Student: How does a nanobody grip a surface where positive and negative side chains crowd around a tyrosine? The target is a bacterial addiction module toxin of the HicA family.

Its sequence is: MPRKIRSLLRDLEKARFKNRGGKGSHRNFEHDSGSRITISGKLSDDAKPYQEREVKQKIEETTR

The starting nanobody is: EVQLLESGGGEVQPGGSLRLSCAASGFTVSSYVISWYRQAPGKQREWVSVIKPDGSIYYAESVKGRFTISRDNAKNTLYLQMSSLRAEDTAVYYCARENYDEDGSLYESWGQGTLVTVKP

Predicted complex (target, then binder):
Amino acid sequence: MPRKIRSLLRDLEKARFKNRGGKGSHRNFEHDSGSRITISGKLSDDAKPYQEREVKQKIEETTR
Amino acid sequence: EVQLLESGGGEVQPGGSLRLSCAASGFTVSSYVISWYRQAPGKQREWVSVIKPDGSIYYAESVKGRFTISRDNAKNTLYLQMSSLRAEDTAVYYCARENYDEDGSLYESWGQGTLVTVKP
């Protein structure tokens, strides 16, 4: 079952990514380590598989 | 007008290689999120790979290590280099450009597809 966009955003926030804003439905997140990710789409929409993969990988980049 | 044209499909033996092309017109490939998808007979369309404007690339687990997505900005074309092909890779392959309207709703621009057949 695909995750919702809002669930991915919550994961990023828990991992200390901060939303720096963006155009339209695009959200630019940054982590103090320099990792960056843009997540697009409505909060209630199902995430695309690549978005789930991308969020997981970006969070892993910042973990020690 | 936005158009995507896939080519490069054909018949190949297991373990073989093919390179698919997605020629774009009406937009610059480096400015959009563009994915490859595939659909085997009787199955749902599944995501294969994506390249984002910032150069980020991701793969479905089933193809990771065997397929490589790339783009050639001078030719305004994406490629999917497929190697170590298996029977389960048999499908029609599509490229798709993501669009977002003002409400944030996704809609995609699709090509017509190119058939890849991996013979048993």

Tutor: It has to pair charges while covering the nonpolar surface between them. Every structure and outcome here is predicted from modeled complexes, and none is measured. Numbering runs sequentially along each chain, without an antibody scheme.

At the start, binder V33, W47 and V50 gather around target Y50. Binder K52, E61 and E108 form salt bridges with target E54, R53 and K48, respectively. Binder Y58 lies along the target helix, and binder Y100 rests on the target's strand residues H26 and S40.

Student: What does G104Y do in the binder's CDR3?

Tutor: The design ranks far lower. Glycine only grazes target S25, G41 and K42, and with tyrosine the nanobody has no reliable placement. The loop may need glycine's small size or backbone freedom. The starting design remains the parent sequence, on which the next mutation is made.

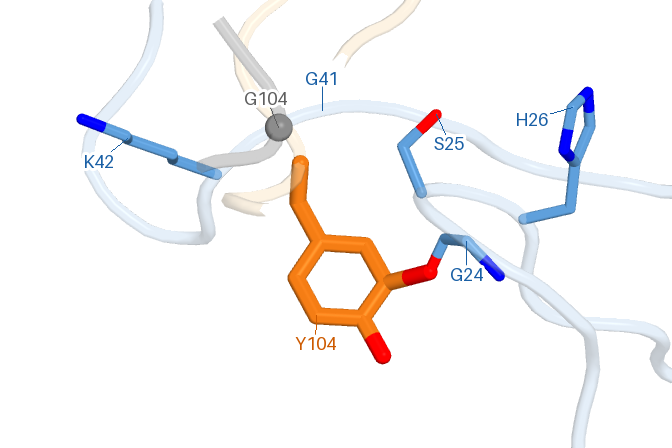
G104Y is shown near target S25, G41 and K42, with the old residue gray, the new one orange and target residues blue. Dashes in these pictures mark polar contacts in a single prediction; the text counts only contacts that most of the models share.

Student: And D103E, next door?

Tutor: Computed binding is essentially unchanged. Either acid merely brushes target K42, so the extra methylene seems to have little to act on. D103 stays.

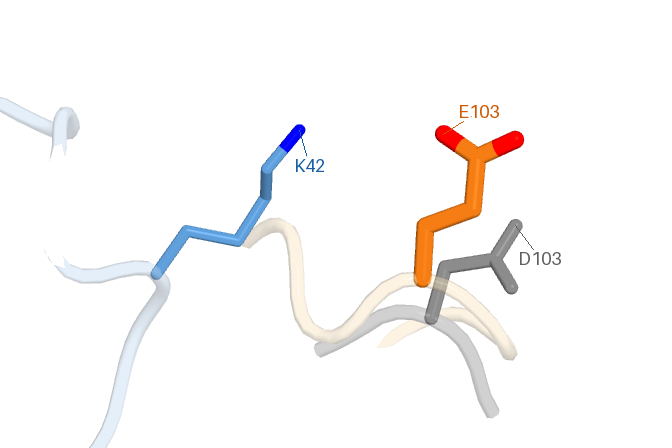
D103E is shown beside target K42.

Student: What about I34M in CDR1?

Tutor: It ranks far higher and becomes the parent sequence. Neither isoleucine nor methionine keeps steady contact with the target, but CDR3 contacts change. The backbone of binder G104 gains hydrogen bonds to target S25 and the backbone of target K42, while binder S105 switches its hydrogen bond from target K42 to D45. Methionine may alter the nanobody's internal packing and so reposition the loop, though that is an inference.

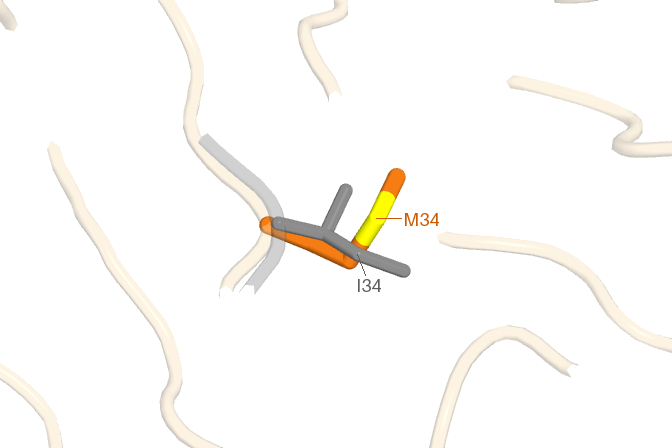
I34M is shown with no target residue close enough to draw.

Student: With M34 in place, how does L106G in CDR3 fare?

Tutor: Computed binding goes down sharply. Leucine nestles against target S40, G41 and K48, whereas glycine only skims target K42, and the nanobody sits differently. Removing the side chain probably takes away a nonpolar support and loosens the loop.

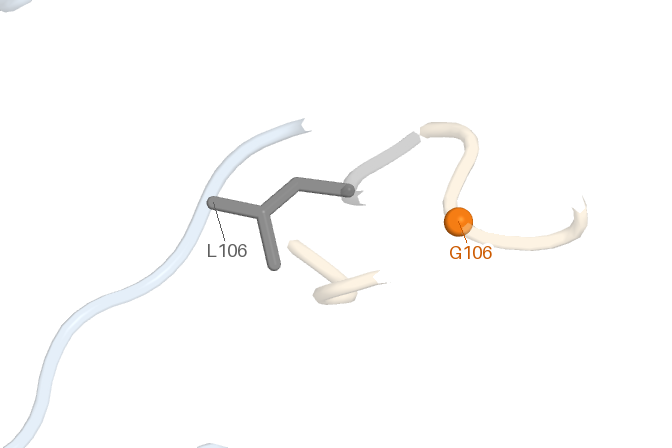
L106G is shown with the old binder laid onto the new pose and no target residue close enough to draw.

Student: What happens with Y58N in CDR2?

Tutor: That design ranks much lower. Tyrosine spreads across target R53, E54 and Q57. Asparagine hydrogen-bonds to R53 and Q57 and still leans on R53, but loses E54. Elsewhere, binder K64 comes near the likewise positive target R53, and binder L106 leaves target S40. The new hydrogen bonds apparently cannot replace a broad ring against the helix.

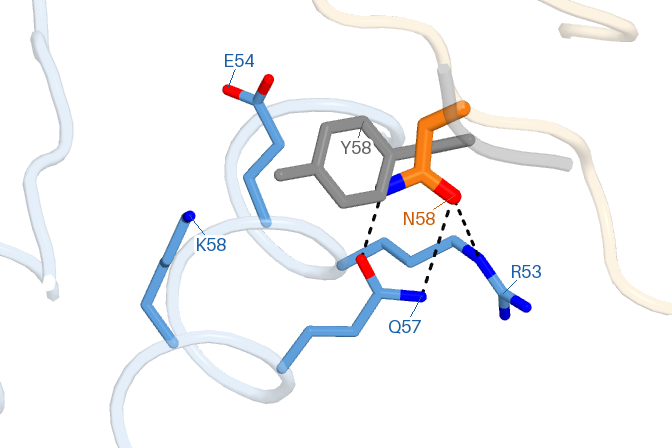
Y58N is shown with target R53, E54, Q57 and K58.

Student: And E108Y in CDR3?

Tutor: It ranks far below the parent sequence. Tyrosine lies against target K48 but cannot form glutamate's salt bridge, and binder L106 loses its packing with target S40 and G41. Contact with this lysine seems a poor substitute for pairing its charge.

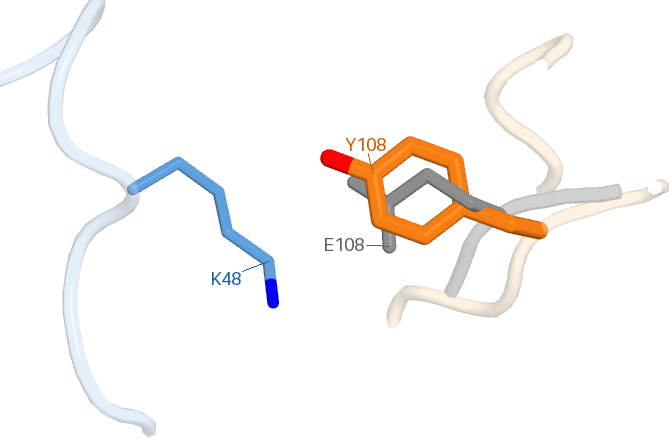
E108Y is shown beside target K48.

Student: What does S105G do in that loop?

Tutor: The ranking stays about level. Serine's hydrogen bond to target D45 disappears, leaving glycine in faint contact with target K42 and D45. Binder G104 also loses its backbone bond to target K42. These bonds appear dispensable, although the parent sequence keeps S105.

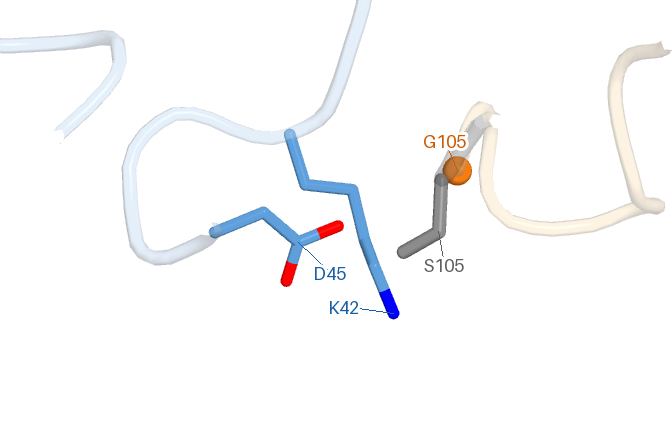
S105G is shown with target K42 and D45.

Student: How about L106N?

Tutor: Computed binding goes down. Asparagine stays against target K48 and hydrogen-bonds to it, but gives up leucine's contacts with target S40 and G41. Binder Y100 picks up G41, while binder G104 loses its bond to target S25. A polar side chain seems to replace only part of what leucine supplies.

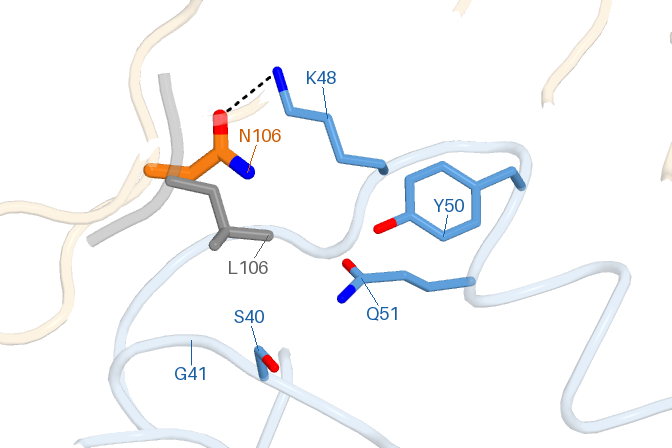
L106N is shown among target S40, G41, K48, Y50 and Q51.

Student: What comes of K52R in CDR2?

Tutor: The design ranks far lower. Arginine preserves the packing and salt bridge with target E54, but lacks lysine's hydrogen bond to the backbone of target T38. Binder K64 also approaches target R53, a possible repulsion. Lysine's compact charged tip may fit between strand and helix in a way that arginine's broad, flat group cannot.

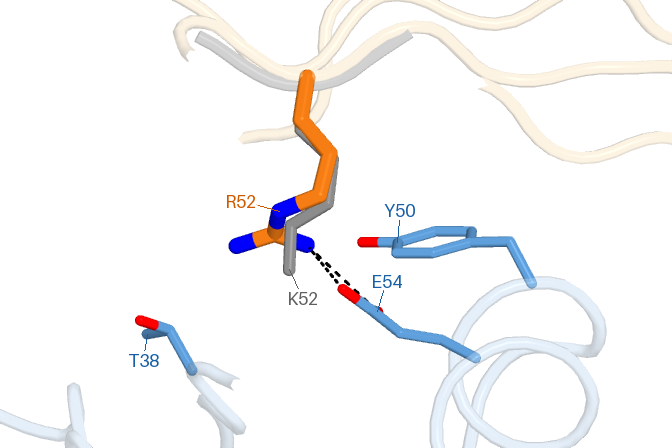
K52R is shown with target T38, Y50 and E54.

Student: And G104F on this parent sequence?

Tutor: Computed binding drops steeply. Glycine's backbone bonds to target S25 and K42 here, while the phenylalanine design has no dependable docking arrangement. Since tyrosine behaves similarly, its hydroxyl is unlikely to be the cause.

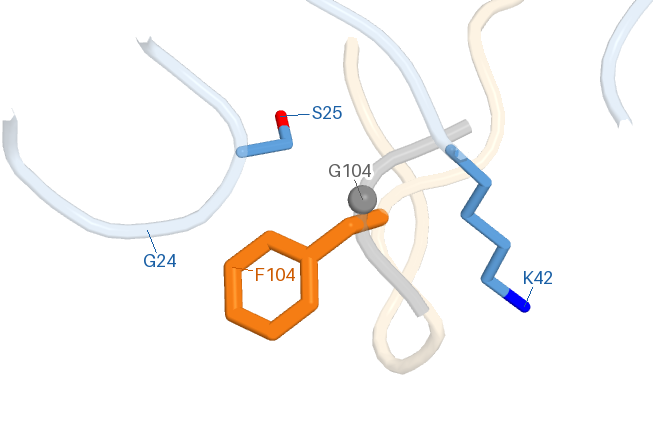
G104F is shown near target G24, S25 and K42.

Student: Where does K52S land?

Tutor: Far lower in the ranking. The complex is too uncertain for its contacts to be read. Serine is short and neutral, so it presumably cannot span target T38 and E54 or pair with the glutamate's charge as lysine does.

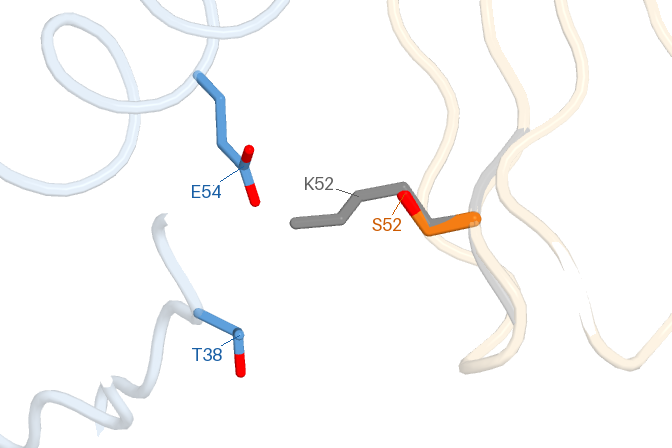
K52S is shown laid onto the earlier design's pose, with target T38 and E54.

Student: What about G104T?

Tutor: It ranks much lower. The nanobody adopts another pose, in which threonine has no lasting target contact and the backbone bonds to target S25 and K42 are gone. Even a modest branched side chain seems incompatible with the loop's fit.

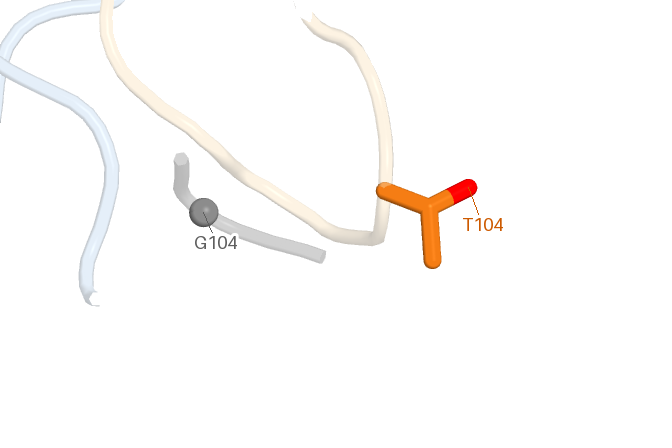
G104T is shown with the old binder laid onto the new pose and no target residue near enough to draw.

Student: How does L106F do?

Tutor: Computed binding falls a long way. Phenylalanine retains contact with target K48 but not with S40 or G41. Being nonpolar is apparently insufficient, and a flat ring may not settle where leucine's branched tip does.

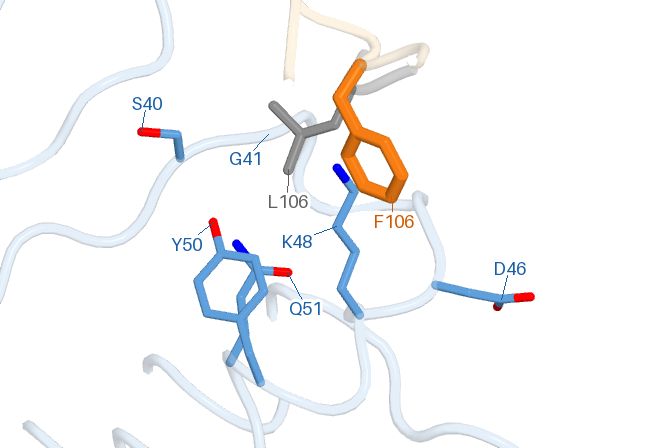
L106F is shown with nearby target residues including S40, G41 and K48.

Student: And G104I?

Tutor: This design ranks far lower, and no trustworthy pose replaces the one with glycine bonded to target S25 and K42. Aromatic, polar and aliphatic replacements all fare badly, which suggests a need for tight clearance or for a backbone shape that glycine adopts easily.

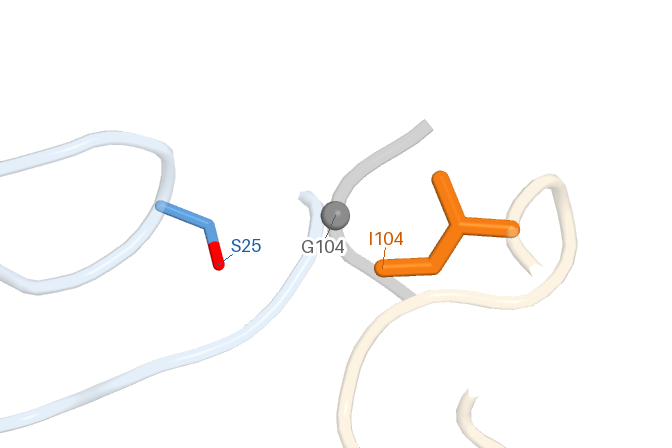
G104I is shown laid onto the earlier design's pose, beside target S25.

Student: What is the effect of E108Q?

Tutor: Computed binding goes down greatly. The salt bridge with target K48 dwindles to a glancing contact, and binder E98 loses its hydrogen bond to target Y50. Glutamine has nearly glutamate's shape, so this result, together with E108Y, points to the negative charge as the useful feature.

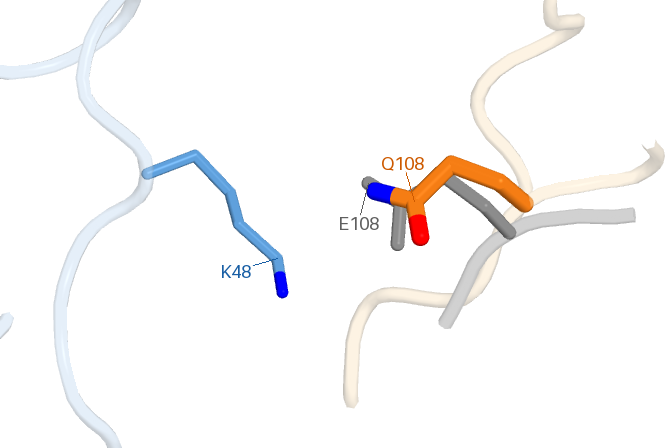
E108Q is shown beside target K48.

Student: What about E98D, early in CDR3?

Tutor: It ranks far lower. Glutamate rests against target Y50 and hydrogen-bonds to it, while the aspartate design cannot be placed with confidence. The charge is the same, so the shorter reach may be responsible.

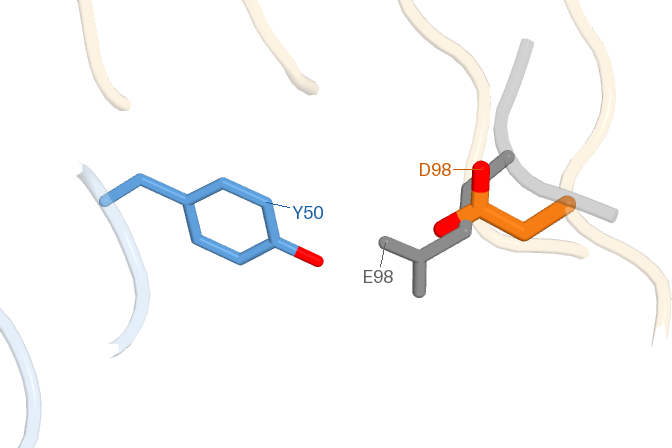
E98D is shown beside target Y50.

Student: And V50I in the binder's CDR2?

Tutor: Computed binding is much lower. Both side chains touch target Y50, so the local contact does not explain it. Elsewhere, binder Y58 loses target R53, and binder L106 loses target S40 and G41. The added bulk may nudge other parts of the interface apart.

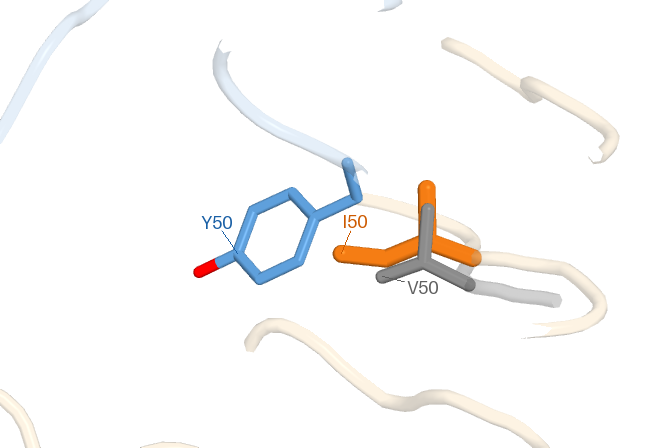
Binder V50I is shown beside target Y50.

Student: How does E98M fare?

Tutor: It ranks higher and becomes the parent sequence. Methionine gives up glutamate's hydrogen bond and packing with target Y50 and lies against target K48. Binder E108 now packs against that lysine as well as pairing with its charge. A long, flexible nonpolar chain plausibly suits lysine's hydrocarbon stem. Taken with E98D, this suggests that reach matters more here than charge.

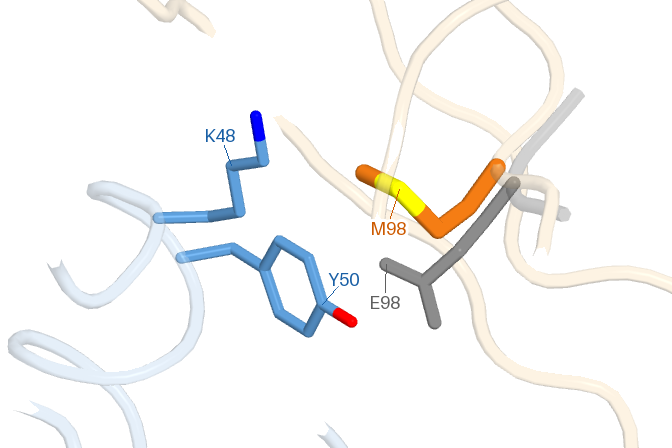
E98M is shown with target K48 and Y50.

Student: With M34 and M98 in place, what does K52H do?

Tutor: Computed binding goes down sharply. Histidine hydrogen-bonds to target E54, but the salt bridge and packing there are lost, along with the bond to target T38. Binder Y58 also comes off target R53. Shorter and mostly neutral, histidine probably supplies neither lysine's reach nor its charge.

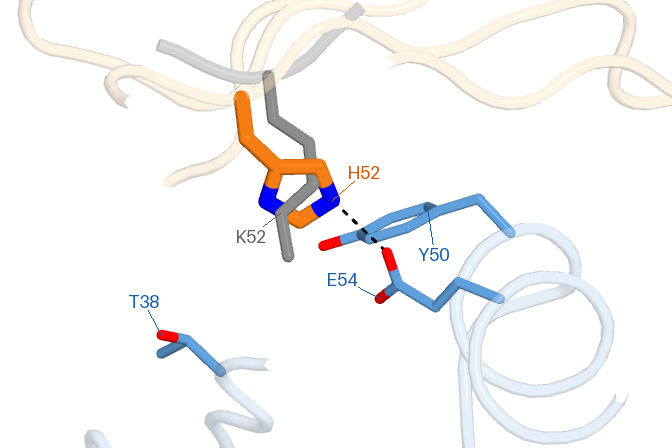
K52H is shown with target T38, Y50 and E54.

Student: Which design is best overall?

Tutor: The one carrying I34M and E98M. It ranks far higher than the start, and its interface is predicted with moderate confidence.

Its sequence is: EVQLLESGGGEVQPGGSLRLSCAASGFTVSSYVMSWYRQAPGKQREWVSVIKPDGSIYYAESVKGRFTISRDNAKNTLYLQMSSLRAEDTAVYYCARMNYDEDGSLYESWGQGTLVTVKP

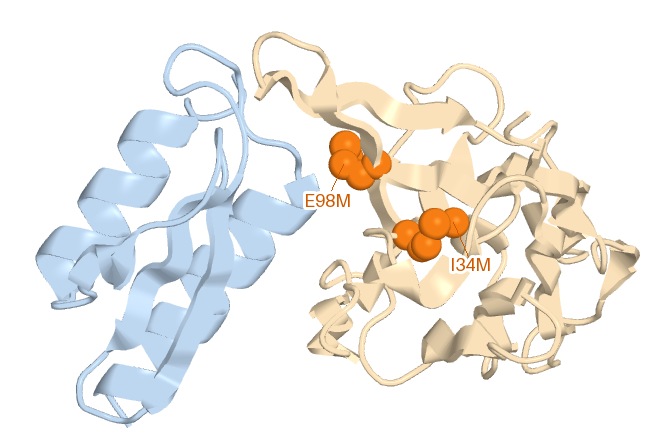
The whole final complex is shown with the target pale blue, the binder pale orange and the I34M and E98M side chains as orange spheres.

Student: So what does this target want from a binder?

Tutor: Along the target helix, the predictions favor lysine at binder position 52, linking target E54 to the backbone of T38, and a broad tyrosine at binder position 58, covering target R53, E54 and Q57. Against target Y50, they prefer valine to isoleucine at binder position 50. Binder V33, W47, Y59, E61 and Y100 also make modeled contacts, but no mutation tests them.

Around target K48, they favor a negative charge at binder position 108, methionine at 98 and leucine at 106, which also reaches target S40 and G41. They favor glycine at binder position 104 and methionine at 34, the latter apparently acting indirectly. Binder positions 103 and 105 tolerate the mutations tried.

The predictions argue against adding a side chain at 104, neutralizing 108, shortening 98, or trading the packing at 58 and 106 for small polar groups. Even conservative mutations such as K52R and V50I cost much computed binding, so this site appears to need a close match in shape as well as in charge.